The target is a DUF952 domain-containing protein from Alphaproteobacteria: MIENTPEFVYRLASAEEWRQAQETGALPRRDIDVKDGYFHLSTREQALKTARLHFAGATDLVALEIPLAAIADKVKFELAPKRGEAFPHYHGDLLSSHVRKAIRLEPNGAAFSFGGDQ

The starting binder is a 126-residue nanobody (VHH): EVQLLESGGGLVQAGDSLRLSCAASGRTFSIVAMGWFRQAPGKEREFVAAIFLGGSFTYYADSVKGRFTISRDNAKNTVYLQMNSLKPEDTAIYYCAAARAFPVAGAGKADEYDYWGQGTQVTVSS

Structure prediction before any mutation:
């Protein structure tokens, strides 16, 4: 049997945003999340491109790693026309307890890469 | 809109293999998932398999796991259902379906699919 579902999805955040979420228990919605009615998430590959396109120059960017199984009930993959591919959208409240770990995204020229498993 | 055309059905013997195809046409840029359902006479339509077109996500009904494989050729806007080790219980009309949104937990629910083909008959004799 072939199981090709990604094990994890990612929420990009600043280190400060993540610190605050650990105190409150919940990740904040950004203006686009409020406008669209869901949290915008990414696959691993999508996260790097999103960081390059929308977070260029950031020095405190983290990818919050979330097991897909923990939130699957309210995730739908939907087409993002500007990006030409489907992205995971989470239609519930995103809690700090959903996050398995925060992985620093390290600047690498104009792009980003995942830091070590810390 | 989107039109779905199934092909590859037929009469086979138990233990045989068969490959179904479903070609999508029209506004295919709007679909993100395709799947197969089947309906035996007098029964409700049941889920068989689904595939996410933007990646490699596949889902199978328990009754077909290990025997059926869903795959895609995005260049041809076509999905395939490879059916191995066929049993008389697999006899049904097989319908292709397509969706504009792919629910991770709801891939087997028929009401999540927006477009449907007319079906192709598969008959497995003992």
């Amino acid at each position: 049997m072939i199981e090709n579902t990604p094990e994890f999805v990612y929420r990009l955040a600043s280190a400060e945003e993540w610190r605050q979420a650990q105190e409150t228990g919940a990740l904040p919605r950004r203006d686009i999340d409020v406008k669209d009615g869901y949290f915008h998430l990414s696959t691993r590959e999508q996260a790097l491109k999103t960081a390059r396109l929308h977070f260029a120059g950031a020095t405190d960017l983290v990818a919050l790693e979330i097991p897909l199984a923990a939130i699957a009930d309210k995730v739908k993959f939907e087409l993002a026309p500007k990006r030409g591919e489907a992205f995971p959208h989470y239609h519930g409240d995103l809690l700090s307890s959903h996050v398995r770990k925060a992985i620093r995204l390290e600047p690498n020229g104009a792009a980003f890469s995942f830091g070590g498993d810390q | 809109e989107v039109q779905l055309l199934e092909s590859g059905g037929g009469l086979v013997q138990a233990g045989d293999s068969l490959r179904l195809s479903c070609a999508a046409s029209g506004r295919t840029f709007s679909i993100v998932a395709m799947g197969w359902f089947r309906q035996a006479p007098g029964k409700e339509r049941e889920f068989v398999a689904a595939i996410f077109l933007g990646g490699s996500f596949t889902y199978y009904a328990d009754s077909v796991k290990g025997r059926f494989t869903i795959s895609r050729d995005n260049a041809k806007n076509t999905v395939y259902l490879q059916m191995n080790s066929l049993k008389p219980e697999d006899t049904a009309i097989y319908y292709c379906a397509a969706a504009r949104a792919f629910p991770v937990a709801g891939a087997g629910k028929a009401d999540e699919y927006d477009y449907w083909g007319q079906g192709t008959q598969v008959t497995v004799s003992s």

The site combines the target's N-terminal loop, a strand from V75 to L79, and nearby L68, A72 and A86. The binder's CDR3 pairs with that strand, F102 and V104 making backbone hydrogen bonds to target F77 and V75. In CDR2, F52 and F57 both lean on target F77, while V32 in CDR1 covers target L79 and A86. Numbering is sequential along each chain, not by an antibody scheme. All structures and outcomes here are a model's predictions, plausible but untested by experiment.

Round 1 swaps A101S in CDR3, and the resulting binder should bind more avidly than the starting one. Alanine simply rests against target E78. Serine keeps that contact and adds a hydrogen bond, a plausible source of the gain beside an acidic residue, although binder P103 loses touch with target K76. A101S enters the working design.

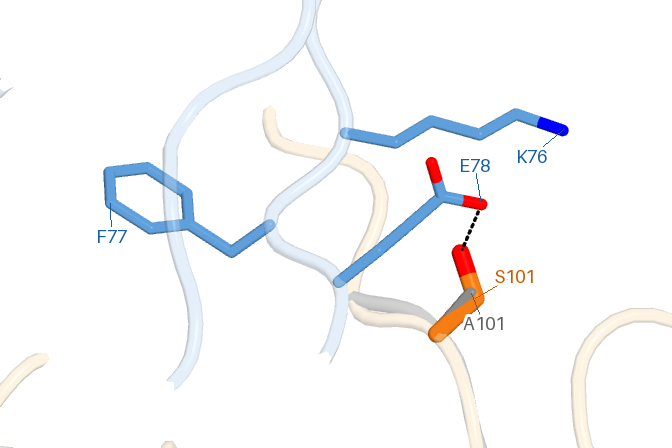
A101S beside target K76, F77 and E78, with the old side chain gray, the new one orange and target residues blue. The close-ups each come from a single predicted structure, whose polar contacts are dashed; the description keeps to bonds found in a majority of the models.

Round 2 tries F52I in CDR2: predicted binding deteriorates versus the working design. Phenylalanine spans target F77 and A86, whereas the shorter, branched isoleucine reaches only F77. The binder shifts and picks up other contacts, but CDR2 loses its backbone hydrogen bonds to target E3 and N4. The ring probably helps seat the whole loop, and F52 stays.

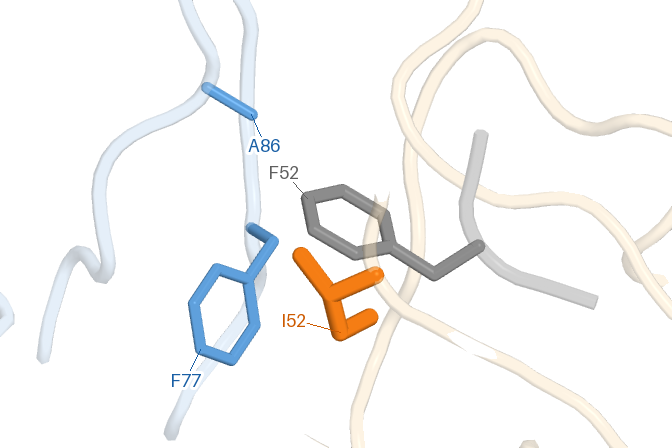
F52I with target F77 and A86.

With S56Y and V104W in round 3, the modelled binder appears to bind far less tightly. Before the swaps, binder S56 has a backbone hydrogen bond to target N4, and V104 sits in a hydrophobic pocket formed by target I2, L68, A72, V75 and F77. Afterward there is no reliable placement for the binder. Either large ring could be crowding its surroundings, and both are dropped.

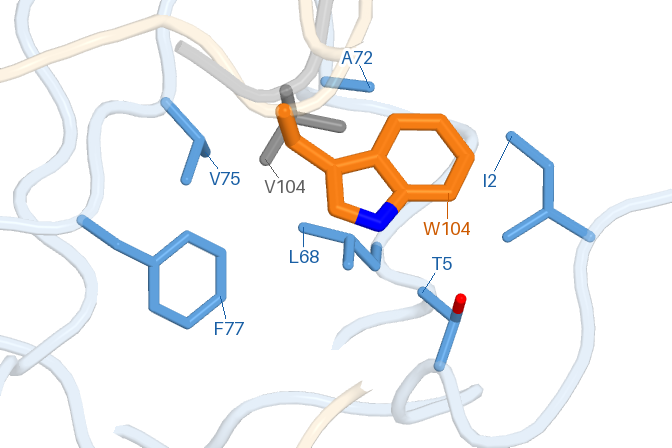
V104W among target I2, T5, L68, A72, V75 and F77.

For G55L with V104L in round 4, the predicted change in binding is a large decrease. Binder G55 has no consistent target contact to lose, while V104 occupies the pocket. The model cannot settle on a complex, so contacts do not tell us which leucine is responsible. The working design is unchanged.

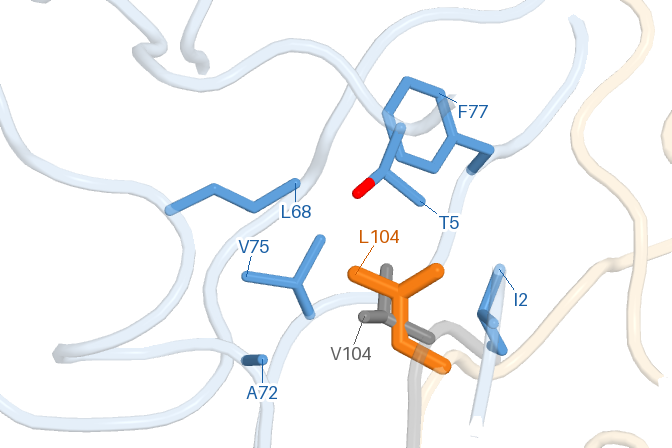
V104L among target I2, T5, L68, A72, V75 and F77.

Were the binder to take on G55L and S56G, as in round 5, the expected result would be a large loss of binding. These swaps move a glycine one place along CDR2, where S56 bonds to target N4, and no trustworthy pose results. G55L is common to this round and the previous one, which makes it a suspect. Neither swap is kept.

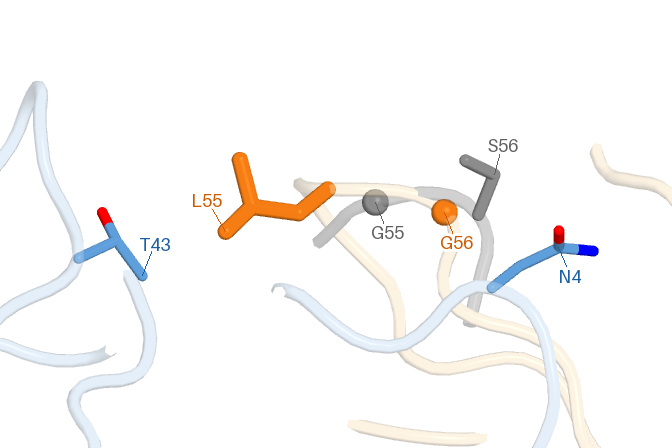
S56G and G55L near target N4 and T43.

In round 6, the complex bearing S56D and S101I is predicted to be about as tight as that of the working design. Aspartate preserves the backbone hydrogen bond to target N4. Isoleucine gives up the hydrogen bond to target E78 but lies against both K76 and E78, whose side chains have nonpolar stems. Packing may be replacing the polar contact, or the two swaps may offset each other. The working design keeps both serines.

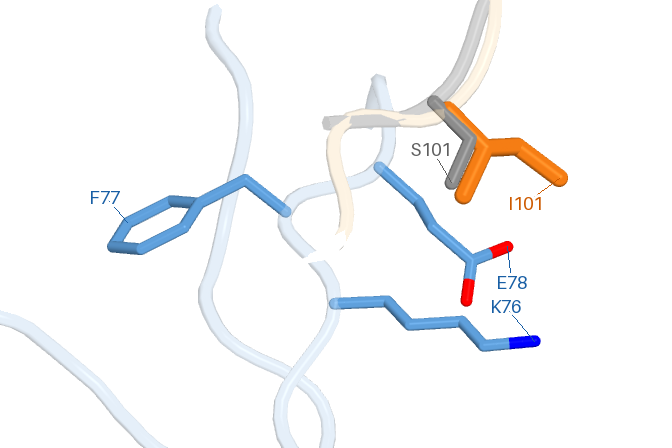
S101I beside target K76, F77 and E78.

Round 7 makes V104Y alone, and this binder should bind far less avidly than the working design. Valine touches five nonpolar target residues while its backbone pairs with V75; with tyrosine, no dependable pose emerges. The pocket probably cannot house a large ring with a polar tip, which suggests that tryptophan's bulk could account for round 3. The swap is rejected.

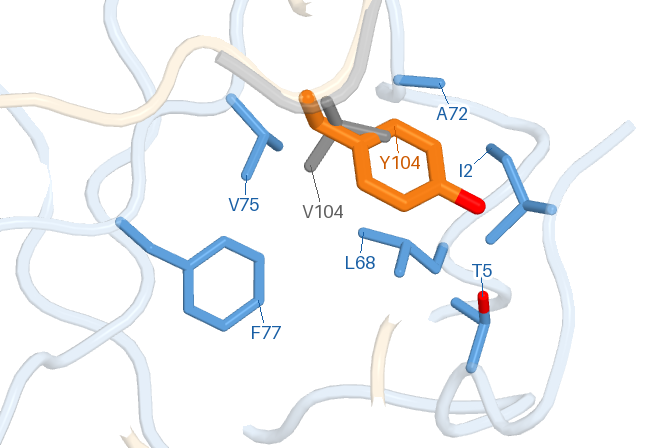
V104Y among target I2, T5, L68, A72, V75 and F77.

Round 8 pairs S56G with V104L: predicted binding improves over the working design. Leucine keeps all of valine's pocket partners and the backbone bond to target V75, and binder P103 regains target K76. Glycine only grazes target E3 and N4, without serine's hydrogen bond. Leucine's extra carbon may fill the pocket better, though neither swap is isolated. Both are carried forward, and since each fares badly alongside G55L, that swap becomes the likely culprit in rounds 4 and 5.

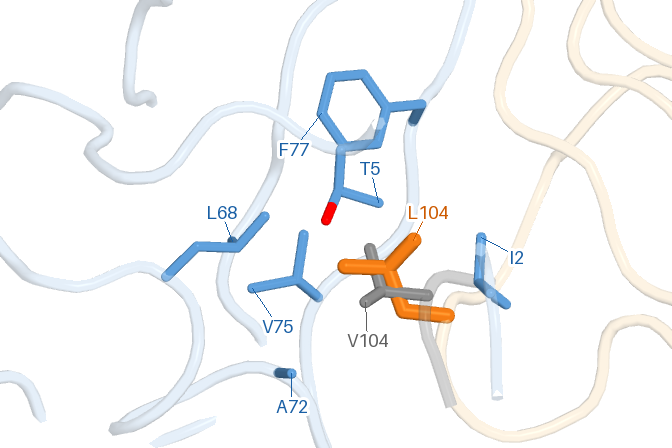
V104L surrounded by target I2, T5, L68, A72, V75 and F77.

With S101G and A110P in round 9, the binder appears in the model to bind more tightly. Glycine gives up the hydrogen bond to target E78 and merely brushes the strand, and position 110 makes no lasting target contact before or after. The gains lie elsewhere: binder E112 forms a salt bridge with target K76, and binder G56 makes a backbone hydrogen bond to target N4. A flexible glycine and a rigid proline may reshape CDR3 in a way that outweighs the lost bond, but their shares cannot be separated. Both join the working design.

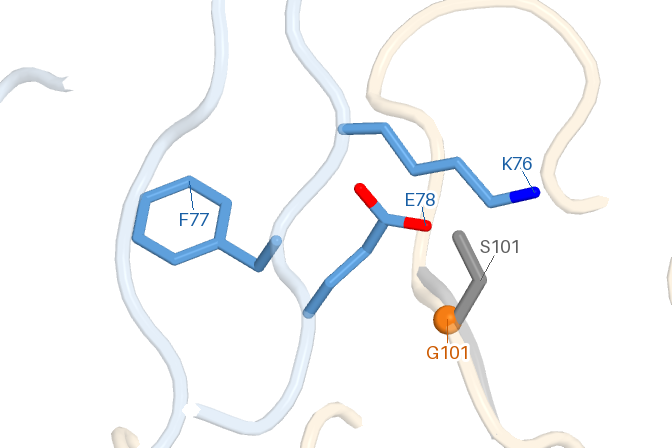
S101G beside target K76, F77 and E78.

For round 10, F52I with G101S, the computed change in binding is a steep decrease. Isoleucine again loses target A86, and the restored serine hydrogen-bonds to target K76 instead of E78. The binder shifts, and CDR2 lets go of its backbone bonds to target E3 and N4. The resemblance to round 2 points toward F52I, though serine may contribute. Both are set aside.

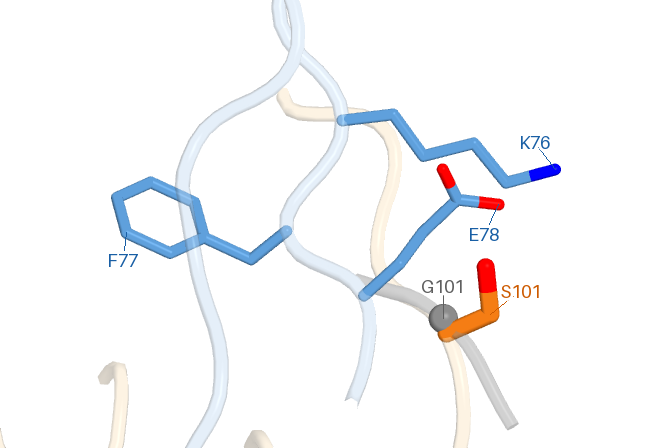
G101S beside target K76, F77 and E78.

Were the binder to adopt round 11's F29S and I31L in CDR1, the predicted result would be a loss of binding. Position 29 only skims target L79 with either side chain, and position 31 has no stable target contact in either form. The contacts do not explain the loss; one possibility is that F29 supports the loop's own fold. CDR1 stays as it is.

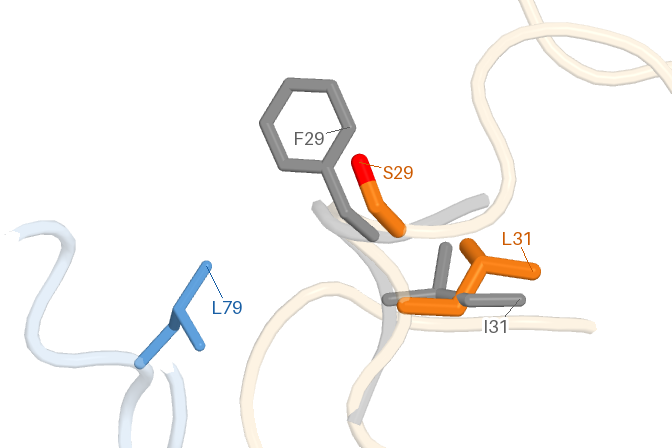
F29S and I31L with target L79.

The complex carrying G55L and G101S in round 12 is predicted to be much looser than that of the working design. Position 55 trades a glancing contact with target N4 for one with T43, and serine rests on target E78 without a hydrogen bond. Binder G56 loses its bond to target N4, and binder E112 its salt bridge to target K76. The two contacts gained in round 9 are thus undone, and neither swap is retained.

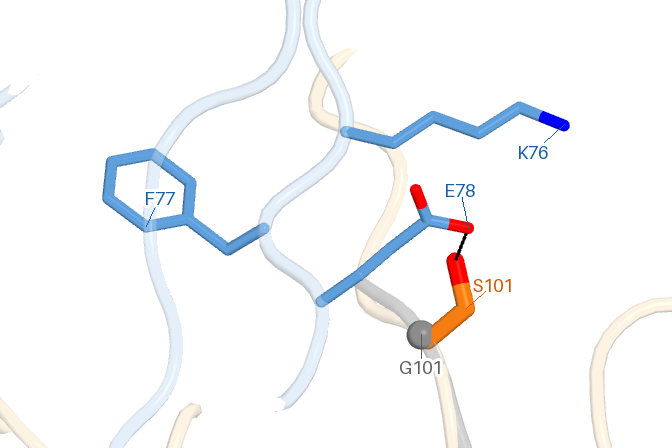
G101S next to target K76, F77 and E78.

Round 13 combines F52I and E112I, giving a binder that should bind far less avidly. Uncharged I112 cannot pair with target K76 and finds no other steady partner. I52 holds target F77 but not A86, the pose moves, and CDR2 loses contacts with target N4 and T5. Both swaps plausibly cost something, and both are discarded.

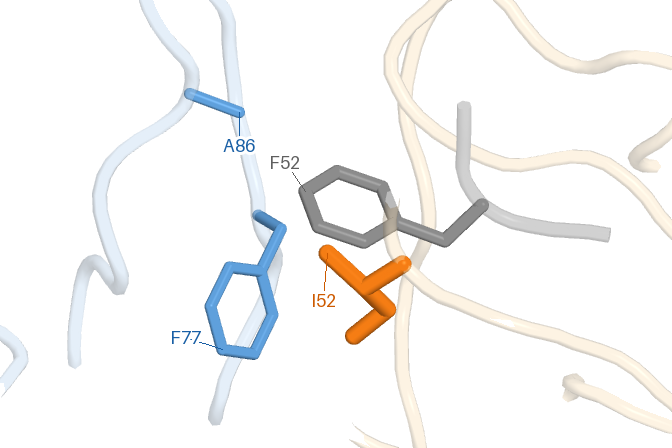
F52I near target F77 and A86.

Round 14 applies F52I by itself: predicted binding deteriorates sharply versus the working design. Without the ring that bridges target F77 and A86, the binder has no convincing placement. This swap alone is therefore enough for a large loss like those in rounds 10 and 13. F52 remains.

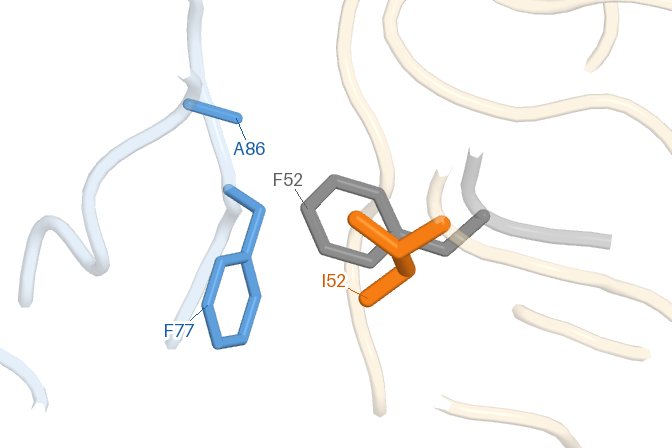
F52I beside target F77 and A86.

With F52I and G55L in round 15, the modelled binder appears to bind much less tightly. L55 now lies against target F77, but I52 loses A86. The hold on the target's N-terminus also frays, as binder T58, Y59 and F102 lose contacts with E3, M1 and I2 respectively. Extra packing around target F77 seems a poor substitute, and the pair is dropped.

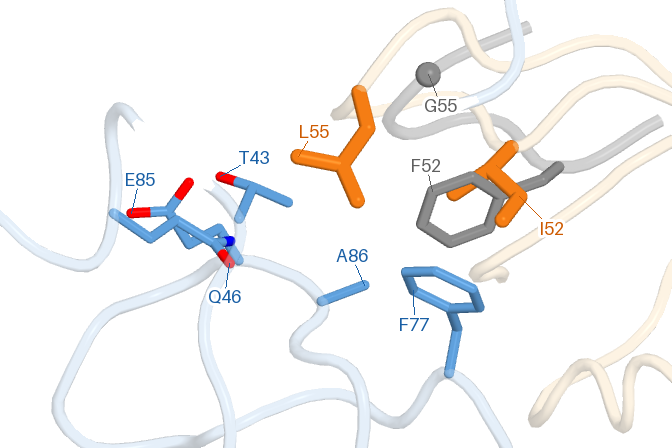
F52I and G55L with target T43, Q46, F77, E85 and A86.

For I31L with G55L in round 16, the expected change in binding is a large decrease. Binder I31 has no regular target contact and G55 only brushes target N4, yet the variant yields no credible pose. Every design containing G55L fares much worse, perhaps because the CDR2 turn needs glycine's small size or backbone freedom. Neither swap is taken up.

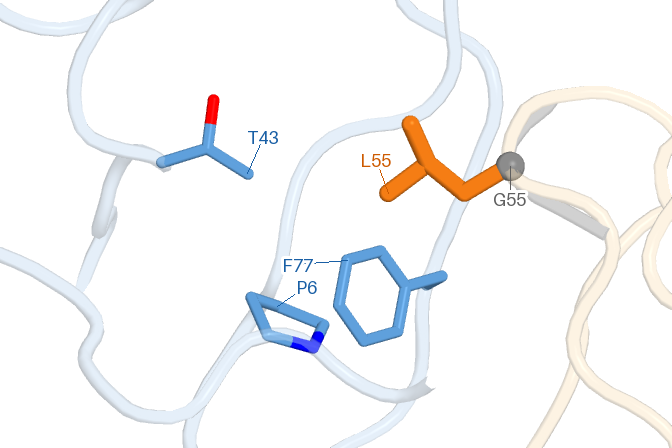
G55L with target P6, T43 and F77.

The best design is the one from round 9, which differs from the start by S56G, A101G, V104L and A110P. It is predicted to bind far better than the starting nanobody, with a confidently modelled interface.

Its sequence is: EVQLLESGGGLVQAGDSLRLSCAASGRTFSIVAMGWFRQAPGKEREFVAAIFLGGGFTYYADSVKGRFTISRDNAKNTVYLQMNSLKPEDTAIYYCAAARGFPLAGAGKPDEYDYWGQGTQVTVSS

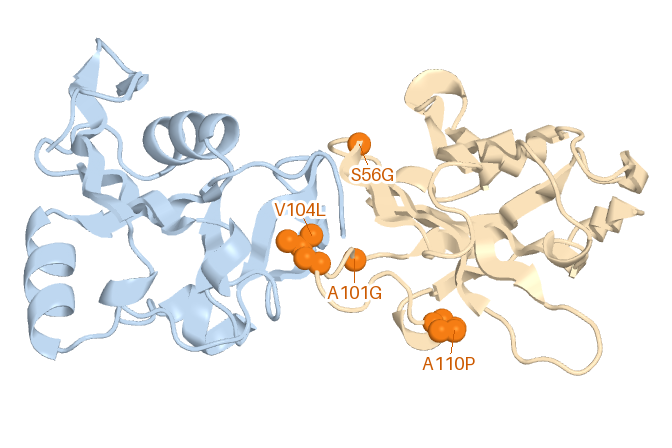
The final complex, with the target pale blue, the binder pale orange and the side chains that differ from the start as orange spheres.

The predictions favor a binder that holds both the target's strand and its N-terminal loop through backbone hydrogen bonds: binder F102 and L104 to target F77 and V75, and binder G56 and T58 to target N4 and E3. Nonpolar side chains surround these bonds. Binder position 104 suits a medium aliphatic residue, leucine in the best design, and position 52 favors phenylalanine, which reaches both target F77 and A86. Binder V32, F57 and Y59 add packing, though alternatives there are untested.

In CDR3, the predictions favor G101 together with P110, and an acidic residue at 112 facing target K76, although only paired swaps support these choices. They argue against large aromatics at binder position 104, isoleucine at 52, leucine in place of G55, and the combination of F29S and I31L. Binder residues with little or no target contact still deserve care, since they may shape the loops that carry the interface.